Side-chain chemistry at a nanobody interface with a DUF1795 domain-containing protein

The site considered here, on a DUF1795 domain-containing protein, is a largely helical surface where nonpolar side chains lie close to charged ones. A binder must cover the former without stranding the latter away from water or a polar partner. All structures and binding effects described here come from computation, not from laboratory measurement.

The target sequence is: MNKYLITLLISLASFSVWADNCEQRKLSFGELPFEQSDGLVVIIGPYQFNLPGAPIALVAFDGIMAAYPEKKYVSYQLIPNDSVAAALSQFTTKKLSSADLDRYLYGLYSVESLNEADQALVRAMRSDMQLDCRARLTSFTVGSGVQAIFQEATPTDPEHRILLFANDSTYLISVRGDKEMALNVLQTIALKQQ

The starting nanobody sequence is: QVQLVESGGGLVQAGGSLRLSCAASGLTSSPLISGWFRQAPGKEREFVAAILSDGTTFYADSVKGRFTISRDNSKNTQYLQMNSLKPEDTAVYYCAALVLLNPRRRRVDLYWGQGTQVTVSS

Here is the predicted structure of the unmutated complex.
């Protein structure tokens, strides 16, 4: 079987600088103490966290959502491995794994280590996902020793998001509520106990 | 149901030009990547050109300076302008589109057209 998949070599001679003032946002770093709460323990992959208080409903849709009064919720899910990387390999080098793609998308890995084609792809995906200058991203180290990416809600995207990485998997916790509610969930995150 | 339909292929003499079109129907959102591939008889499919949602373009070395990819989002159509055609450009040309179905969950689909023949005679 002949493999003439051509590495996408890019003439980026005219990467247009956008005329607006939107700059790629750097990933910030912070620390939070670990504070376990009374809420129900949720297991997600190798991690656990506490739901805030008692939800009024659990809803199955694309993941699981714990619903609270005033249209607040906590949802949690596994982001699927490999489907994105497999599709992208048609257009790029085959070095980008699905889990590593997420680490590039959220700024844990520097895009400068990628070839020009893969850098352009990551930047286009960041734009389509609103992970460019429109996102406020912080890597928190929780006192339990867990590192998580926190994406703040905005008026146009009203979910706070907490991302956790393990091997080939990305885990997502989404919080609709105020920032303090989201940070309180984040503070409960630890490696699951057996 | 997503369908990609190529048109504009045919027979052309070396040095000539063709413009391929790929009309998409049934897409739920604009593609992250729109691209063209080609397959000559007895060879594996190879990448030709791509355009990203932000307008960034990429080309295989063999076609740089001769081919131009573009997209018209209002018509859900992508184009490949092929100039200075050579006999080695003879192939079936396929359009492709990669769509983010759910950006938060990173779900994608990759769609392919059925292909259009391009023949460059010397």
């Amino acid at each position: 079987m002949n493999k003439y998949l051509i590495t996408l070599l890019i003439s980026l001679a005219s990467f247009s600088v956008w005329a607006d003032n939107c700059e790629q946002r750097k990933l910030s770093f912070g620390e939070l103490p670990f504070e376990q709460s009374d809420g129900l323990v949720v297991i997600i992959g190798p991690y656990q966290f506490n739901l805030p208080g008692a939800p009024i409903a659990l809803v199955a849709f694309d993941g699981i959502m714990a619903a609270y009064p005033e249209k607040k919720y906590v949802s949690y899910q596994l982001i699927p491995n490999d489907s994105v990387a497999a599709a992208l390999s048609q257009f790029t080098t085959k070095k980008l794994s699905s889990a590593d793609l997420d680490r590039y998308l959220y700024g844990l890995y520097s895009v400068e280590s990628l070839n020009e084609a893969d850098q352009a792809l990551v930047r286009a995906m960041r734009s389509d996902m609103q992970l460019d200058c429109r996102a406020r991203l912080t890597s928190f180290t929780v006192g339990s020793g867990v590192q998580a990416i926190f994406q703040e809600a905005t008026p146009t995207d009203p979910e706070h998001r907490i991302l956790l990485f393990a091997n080939d998997s990305t885990y997502l916790i989404s919080v609709r509520g105020d920032k303090e509610m989201a940070l309180n969930v984040l503070q409960t995150i630890a490696l699951k106990q057996q | 149901q997503v369908q990609l339909v190529e048109s504009g292929g045919g027979l052309v003499q070396a040095g000539g030009s063709l413009r391929l079109s790929c009309a998409a129907s049934g897409l739920t959102s604009s593609p992250l990547i729109s691209g063209w591939f080609r397959q000559a008889p007895g060879k594996e499919r190879e990448f030709v050109a791509a355009i990203l949602s932000d307008g960034t373009t990429f080309y295989a070395d063999s076609v740089k300076g001769r081919f131009t990819i573009s997209r018209d989002n209002s018509k859900n159509t992508q184009y490949l302008q092929m100039n200075s055609l050579k006999p080695e450009d003879t192939a079936v040309y396929y359009c492709a589109a990669l769509v983010l179905l759910n950006p938060r969950r990173r779900r994608v689909d990759l769609y392919w057209g059925q292909g259009t023949q391009v023949t460059v005679s010397s």

Numbering runs sequentially along each chain and follows no antibody scheme. Mutations are always in the binder, and each variant is compared with the parent, the best design up to that point.

The first variant changes G to K at position 35 in CDR1 and V to Q at position 108 in CDR3. G35 grazes target F91, and V108 rests on target V84. The variant looks like a far worse binder than the parent. K35 hydrogen bonds to the backbone of target A87 and Q108 still meets V84, but the pose shifts and binder F37 and L98 lose target F91. A long, charged side chain may not fit where glycine stood.

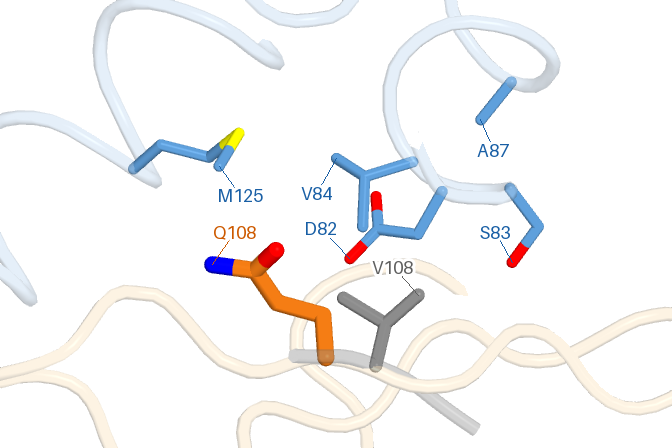
V to Q at position 108 near target S83, V84 and A87, with the old side chain gray, the new one orange and target residues blue. Each close-up shows one of several predicted models, with close polar atoms joined by dashes; only those that persist from model to model count as bonds in the text.

Next come I to N at position 33, P to T at position 103 and L to S at position 110. I33 touches target F91 and L121, P103 target M129, and L110 target A87, Q90 and F91. Probably, these mutations leave the binder holding the target far less tightly. No reliable pose emerges, plausibly because several nonpolar contacts turn polar at once.

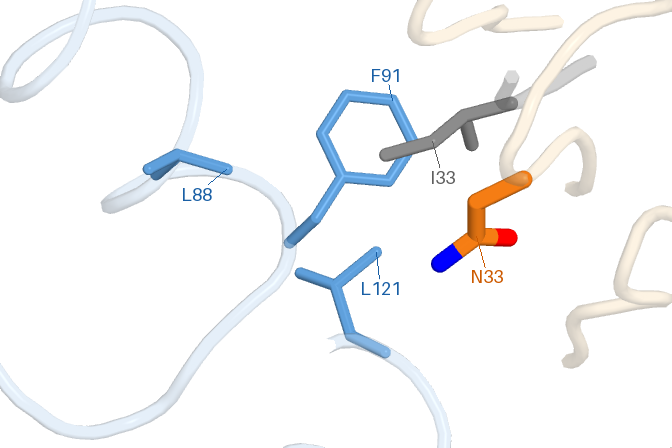
I to N at position 33, with target L88, F91 and L121.

Another variant pairs D to Y at position 54 in CDR2 with R to K at position 105 in CDR3. D54 skims target A124, while R105 hydrogen bonds to target Q77 and the D62 backbone. If both were made, binding would probably be compromised. Y54 hydrogen bonds to target S127, and K105 keeps Q77 and forms a salt bridge with D62. The cost may lie elsewhere, since binder S53 loses its hydrogen bond to target D128 and binder R106 its packing on target Y106.

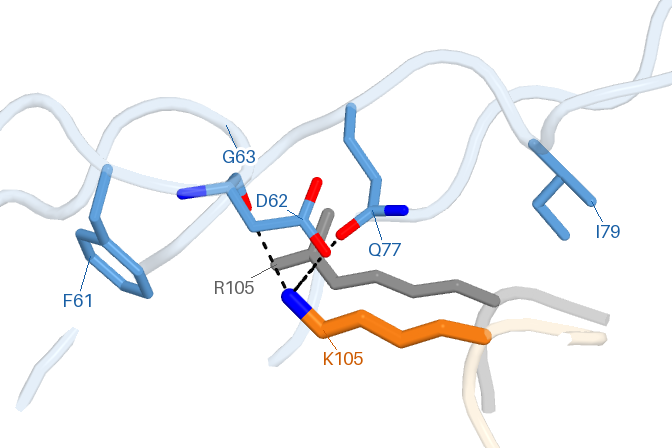
R to K at position 105, with target D62, Q77 and I79.

I to V at position 33 shortens a side chain lying on target F91 and L121. The mutation is predicted to spare affinity. V33 keeps both partners, and binder F47 and A96 also reach F91, perhaps offsetting the same losses at binder S53 and R106 as in the preceding variant.

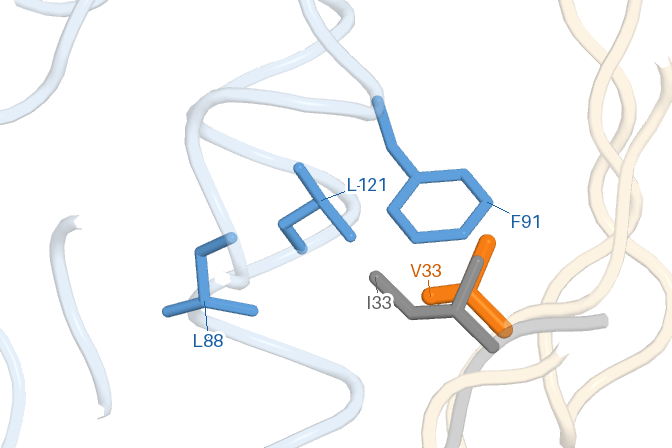
I to V at position 33, with target L88, F91 and L121.

In CDR2, L to Y at position 52 accompanies D to W at position 54. L52 covers target A120, L121 and A124, the last of which D54 brushes. The predicted effect on binding is strongly negative. Y52 retains only L121, and W54 takes over the alanines. Binder L32 loses target A124 and M125, and binder I33 loses L121, suggesting that the rings hold CDR1 off this helix.

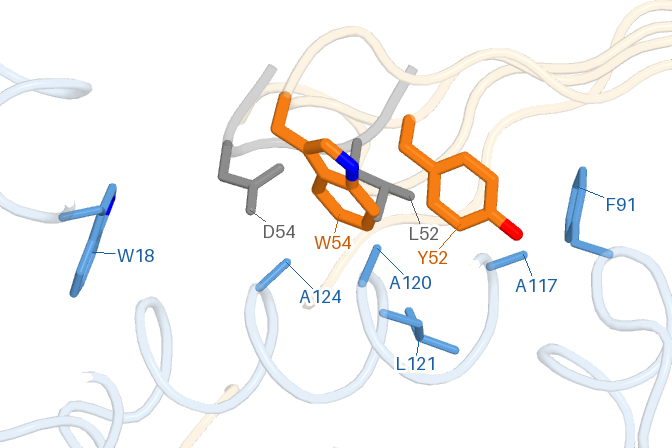
L to Y at position 52 and D to W at position 54, with target A120, L121 and A124.

F to Y at position 58 in CDR2 is combined with R to S at position 106 in CDR3. F58 lies on target A117 and A120, while R106 touches target I79, Y106 and M129 and forms a salt bridge with D102. Predicted binding is about unchanged. S106 makes only glancing contact and binder R105 loses its hydrogen bonds, but Y58 packs on target F91 and A117 and hydrogen bonds to the F91 backbone. Gains and losses may cancel.

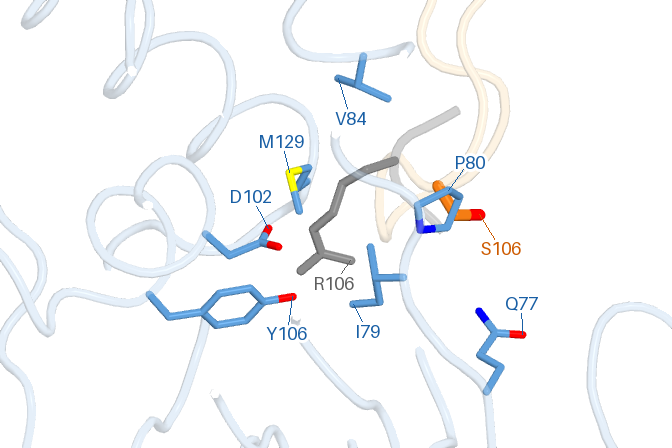
R to S at position 106, with target I79, D102, Y106 and M129.

The next variant changes S to R at position 53, which hydrogen bonds to target D128, and R to H at position 106, the partner of target D102. It looks like neither a better nor a worse binder than the parent. R53 forms a salt bridge with D128, while H106 hydrogen bonds to D102 and the target P80 backbone. Both acids keep a partner, which may explain the tolerance.

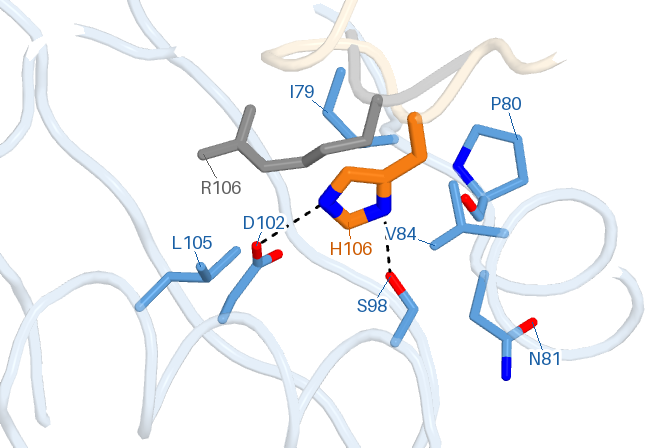
R to H at position 106, with target I79, P80, V84 and D102.

S to L at position 30, I to V at position 33 and R to P at position 104 are made together. S30 has no stable contact, I33 touches target F91 and L121, and R104 lies against the like charge of target R161. Probably, these mutations leave the binder holding the target more tightly, and the variant becomes the parent. L30 has no stable contact either, V33 keeps F91, and P104 packs on R161. Since valine alone was neutral, relief of charge repulsion is a likely reason, although that mutation is not isolated.

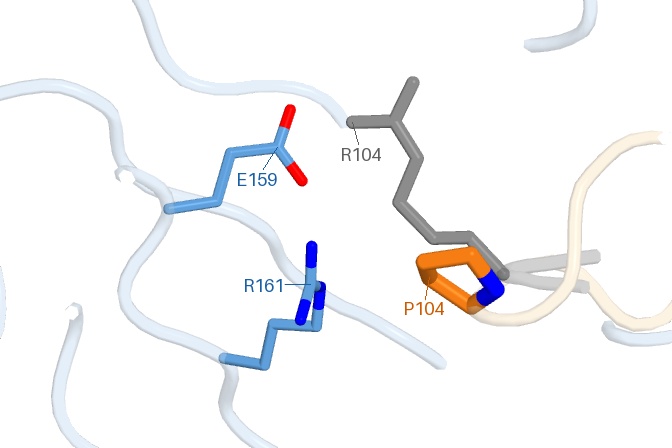
R to P at position 104, with target E159 and R161.

The following variant carries D to E at position 54, T to I at position 56 and R to E at position 105. D54 and T56 graze target A124 and A120, respectively, and R105 hydrogen bonds to target Q77. If these were made, binding would probably be severely compromised. E54 changes little and I56 packs on A120, but E105 sits near target D62, where the two acids presumably repel.

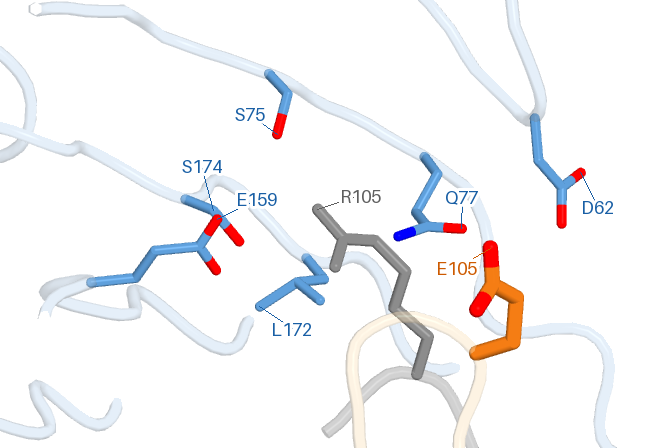
R to E at position 105, with target D62, Q77 and E159.

In CDR3, L to R at position 100 joins P to L at position 104. L100 rests on target M125, and P104 on target R161. The pair is predicted to compromise affinity greatly. R100 forms a salt bridge with target D128 in place of the M125 contact, and L104 finds no stable partner. An exposed ion pair may be poor compensation for the lost packing.

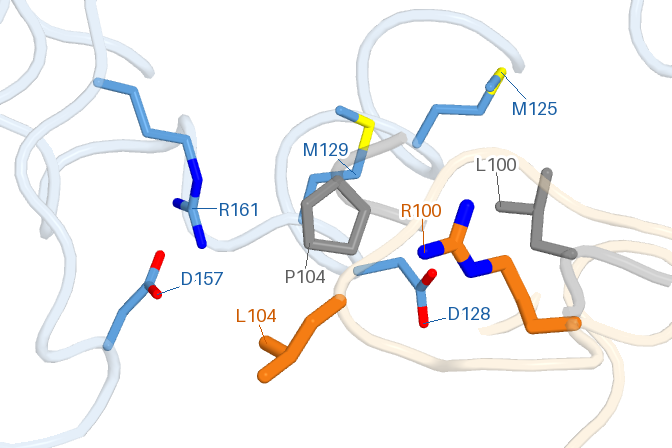
L to R at position 100 and P to L at position 104, with target M125, D128 and R161.

F to N at position 58 is tested with L to I at position 100. F58 now touches target E116, A117 and A120, and L100 touches target M125. The predicted effect on binding is negative. I100 keeps M125, whereas N58 only brushes the target, so lost nonpolar contact at position 58 seems the likelier cause.

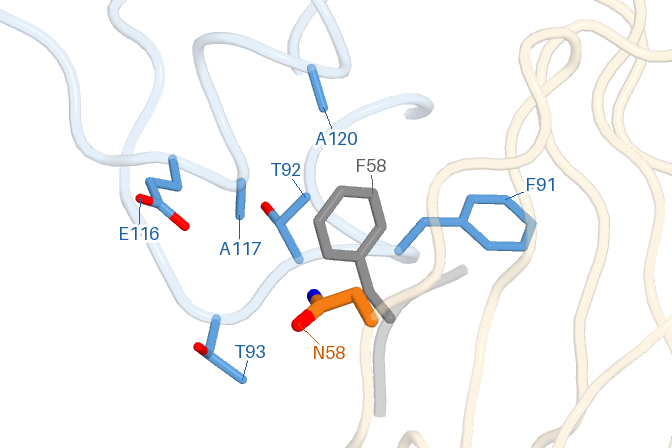
F to N at position 58, with target F91, E116, A117 and A120.

Another variant makes S to W at position 53, which in this parent grazes target A124 and D128, and R to L at position 105, which bonds to target Q77. Predicted binding is much reduced. W53 packs on target A124 and S127, while L105 scarcely reaches Q77. Both are nonpolar groups near polar target residues, and either could be responsible.

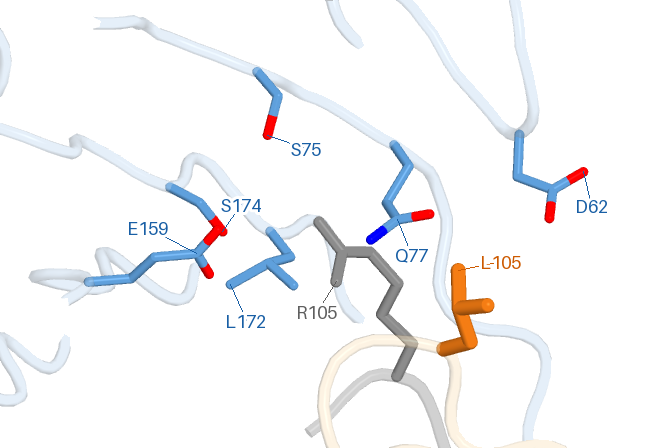
R to L at position 105, with target D62, Q77 and L172.

L to N at position 32, L to F at position 52 and L to S at position 110 are then combined. L32 touches target A124 and M125, L52 target A120, L121 and A124, and L110 target F91. The variant looks like a far worse binder than the parent. It has no dependable pose, perhaps because packing is disturbed on both helices at once.

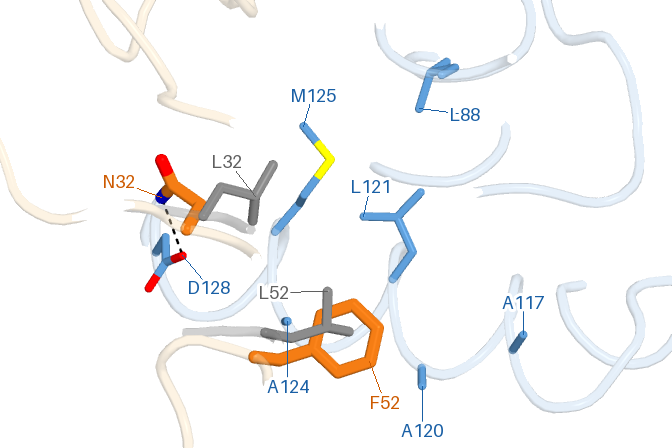
L to F at position 52 and L to N at position 32, with target A120, L121, A124 and M125.

L to Y at position 32 comes with R to Q at position 106. L32 lies on target A124 and M125, and R106 engages target I79, V84, D102, Y106 and M129. Probably, the pair leaves the binder holding the target far less tightly. The complex cannot be modelled with confidence. Earlier variants tolerated replacing R106, so suspicion falls on the bulkier Y32, without proof.

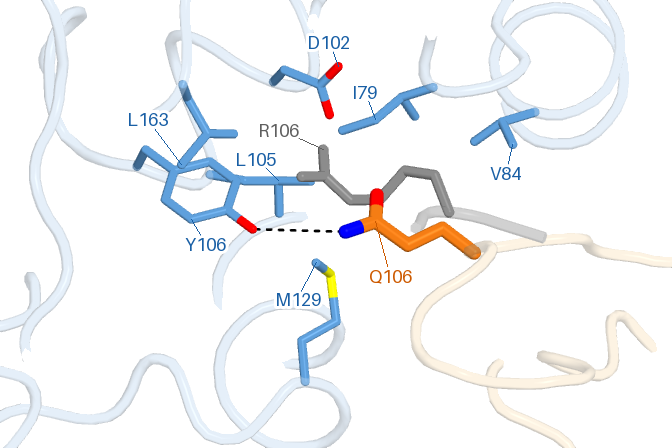
R to Q at position 106, with target I79, D102, Y106 and M129.

The next mutations are F to L at position 58, which touches target E116, A117 and A120, and D to E at position 109 in CDR3, which has no stable contact. If both were made, binding would probably be improved, and both are carried forward. L58 packs only on A117, and E109 also lacks a stable partner. The contacts do not explain the gain.

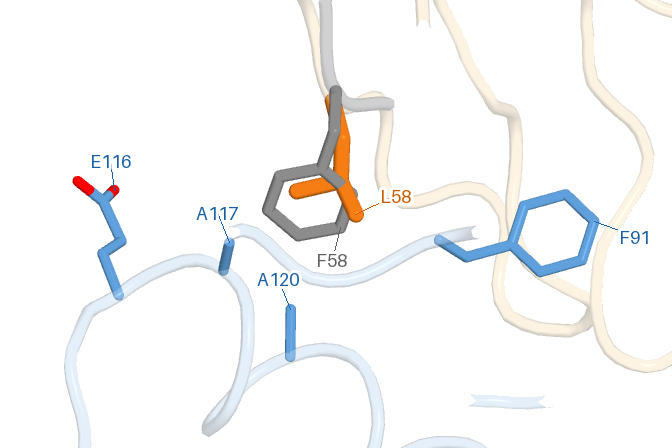
F to L at position 58, with target E116, A117 and A120.

A further variant has L to N at position 32, L to V at position 58 and L to E at position 98 in CDR3. L32 touches target A124 and M125, L58 target A117, and L98 target A87, L88 and F91. These mutations are predicted to compromise affinity severely. V58 keeps A117, but N32 turns to target D128 and E98 retains only A87. The pose shifts, and binder R106 loses its salt bridge to target D102. Polar groups probably suit these nonpolar patches poorly.

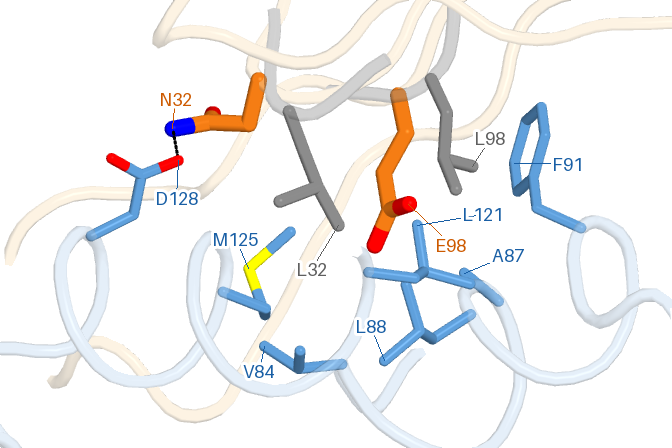
L to E at position 98 and L to N at position 32, with target A87, L88, F91, M125 and D128.

R to T at position 105 replaces an arginine that by now has no stable target contact. The predicted effect on binding is positive, and this variant becomes the parent. T105 lightly touches target Q77, I79 and L172, while binder R106 gains a hydrogen bond to the target P80 backbone and binder L100 loses target M125. A short, uncharged polar residue may let the loop settle in a way that lysine, glutamate and leucine do not.

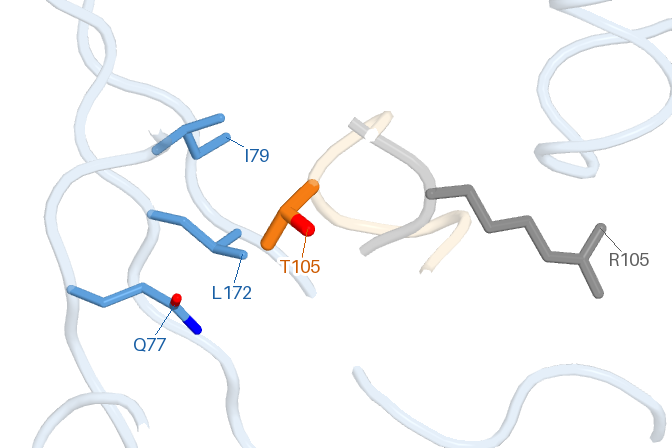
R to T at position 105, with the old binder laid onto the new pose beside target Q77, I79 and L172.

T to S at position 56, which grazes target A120, is paired with P to I at position 104, which packs on target R161. Predicted binding is about unchanged, and the parent is kept. S56 and I104 have the same partners, suggesting that position 104 does not strictly require proline.

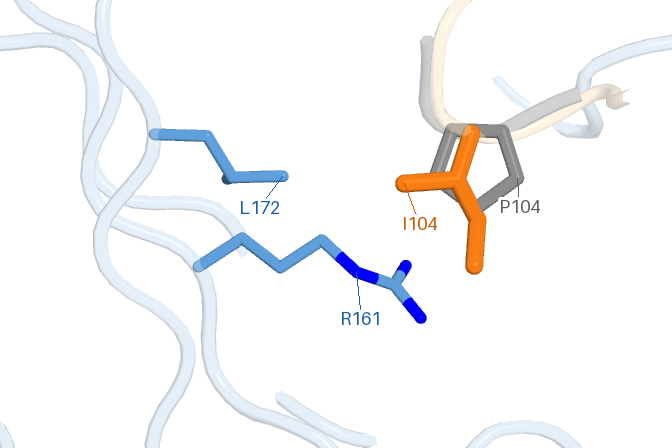
P to I at position 104, with target R161 and L172.

The best design overall is therefore the one that introduced T105, and it also carries L30, V33, L58, P104 and E109. It has a confidently modelled interface and is predicted to bind far better than the starting nanobody.

Its sequence is: QVQLVESGGGLVQAGGSLRLSCAASGLTSLPLVSGWFRQAPGKEREFVAAILSDGTTLYADSVKGRFTISRDNSKNTQYLQMNSLKPEDTAVYYCAALVLLNPPTRRVELYWGQGTQVTVSS

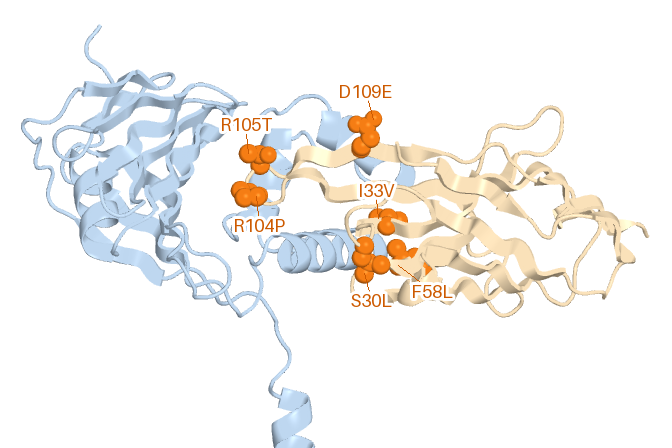
The final complex, with the target pale blue, the binder pale orange and side chains that differ from the start as orange spheres.

The predictions favor a nonpolar core, with binder V33, F37, L98 and L110 around target F91, and binder L32 and L52 against the helix bearing target A120 to M125. Binder L58, P103 and V108 extend this cover to target A117, M129 and V84. At the polar rim, they favor hydrogen-bond donors or positive charges facing the target's acids, as with binder S53 at D128, R106 at D102 and R107 at D62. They also favor an uncharged residue at position 104 that can pack on target R161, and a small polar one at position 105. They weigh against polar residues in the core, aromatic rings at positions 32 and 52, lysine at position 35 and an acid near target D62, although each of these cautions rests on variants with several mutations.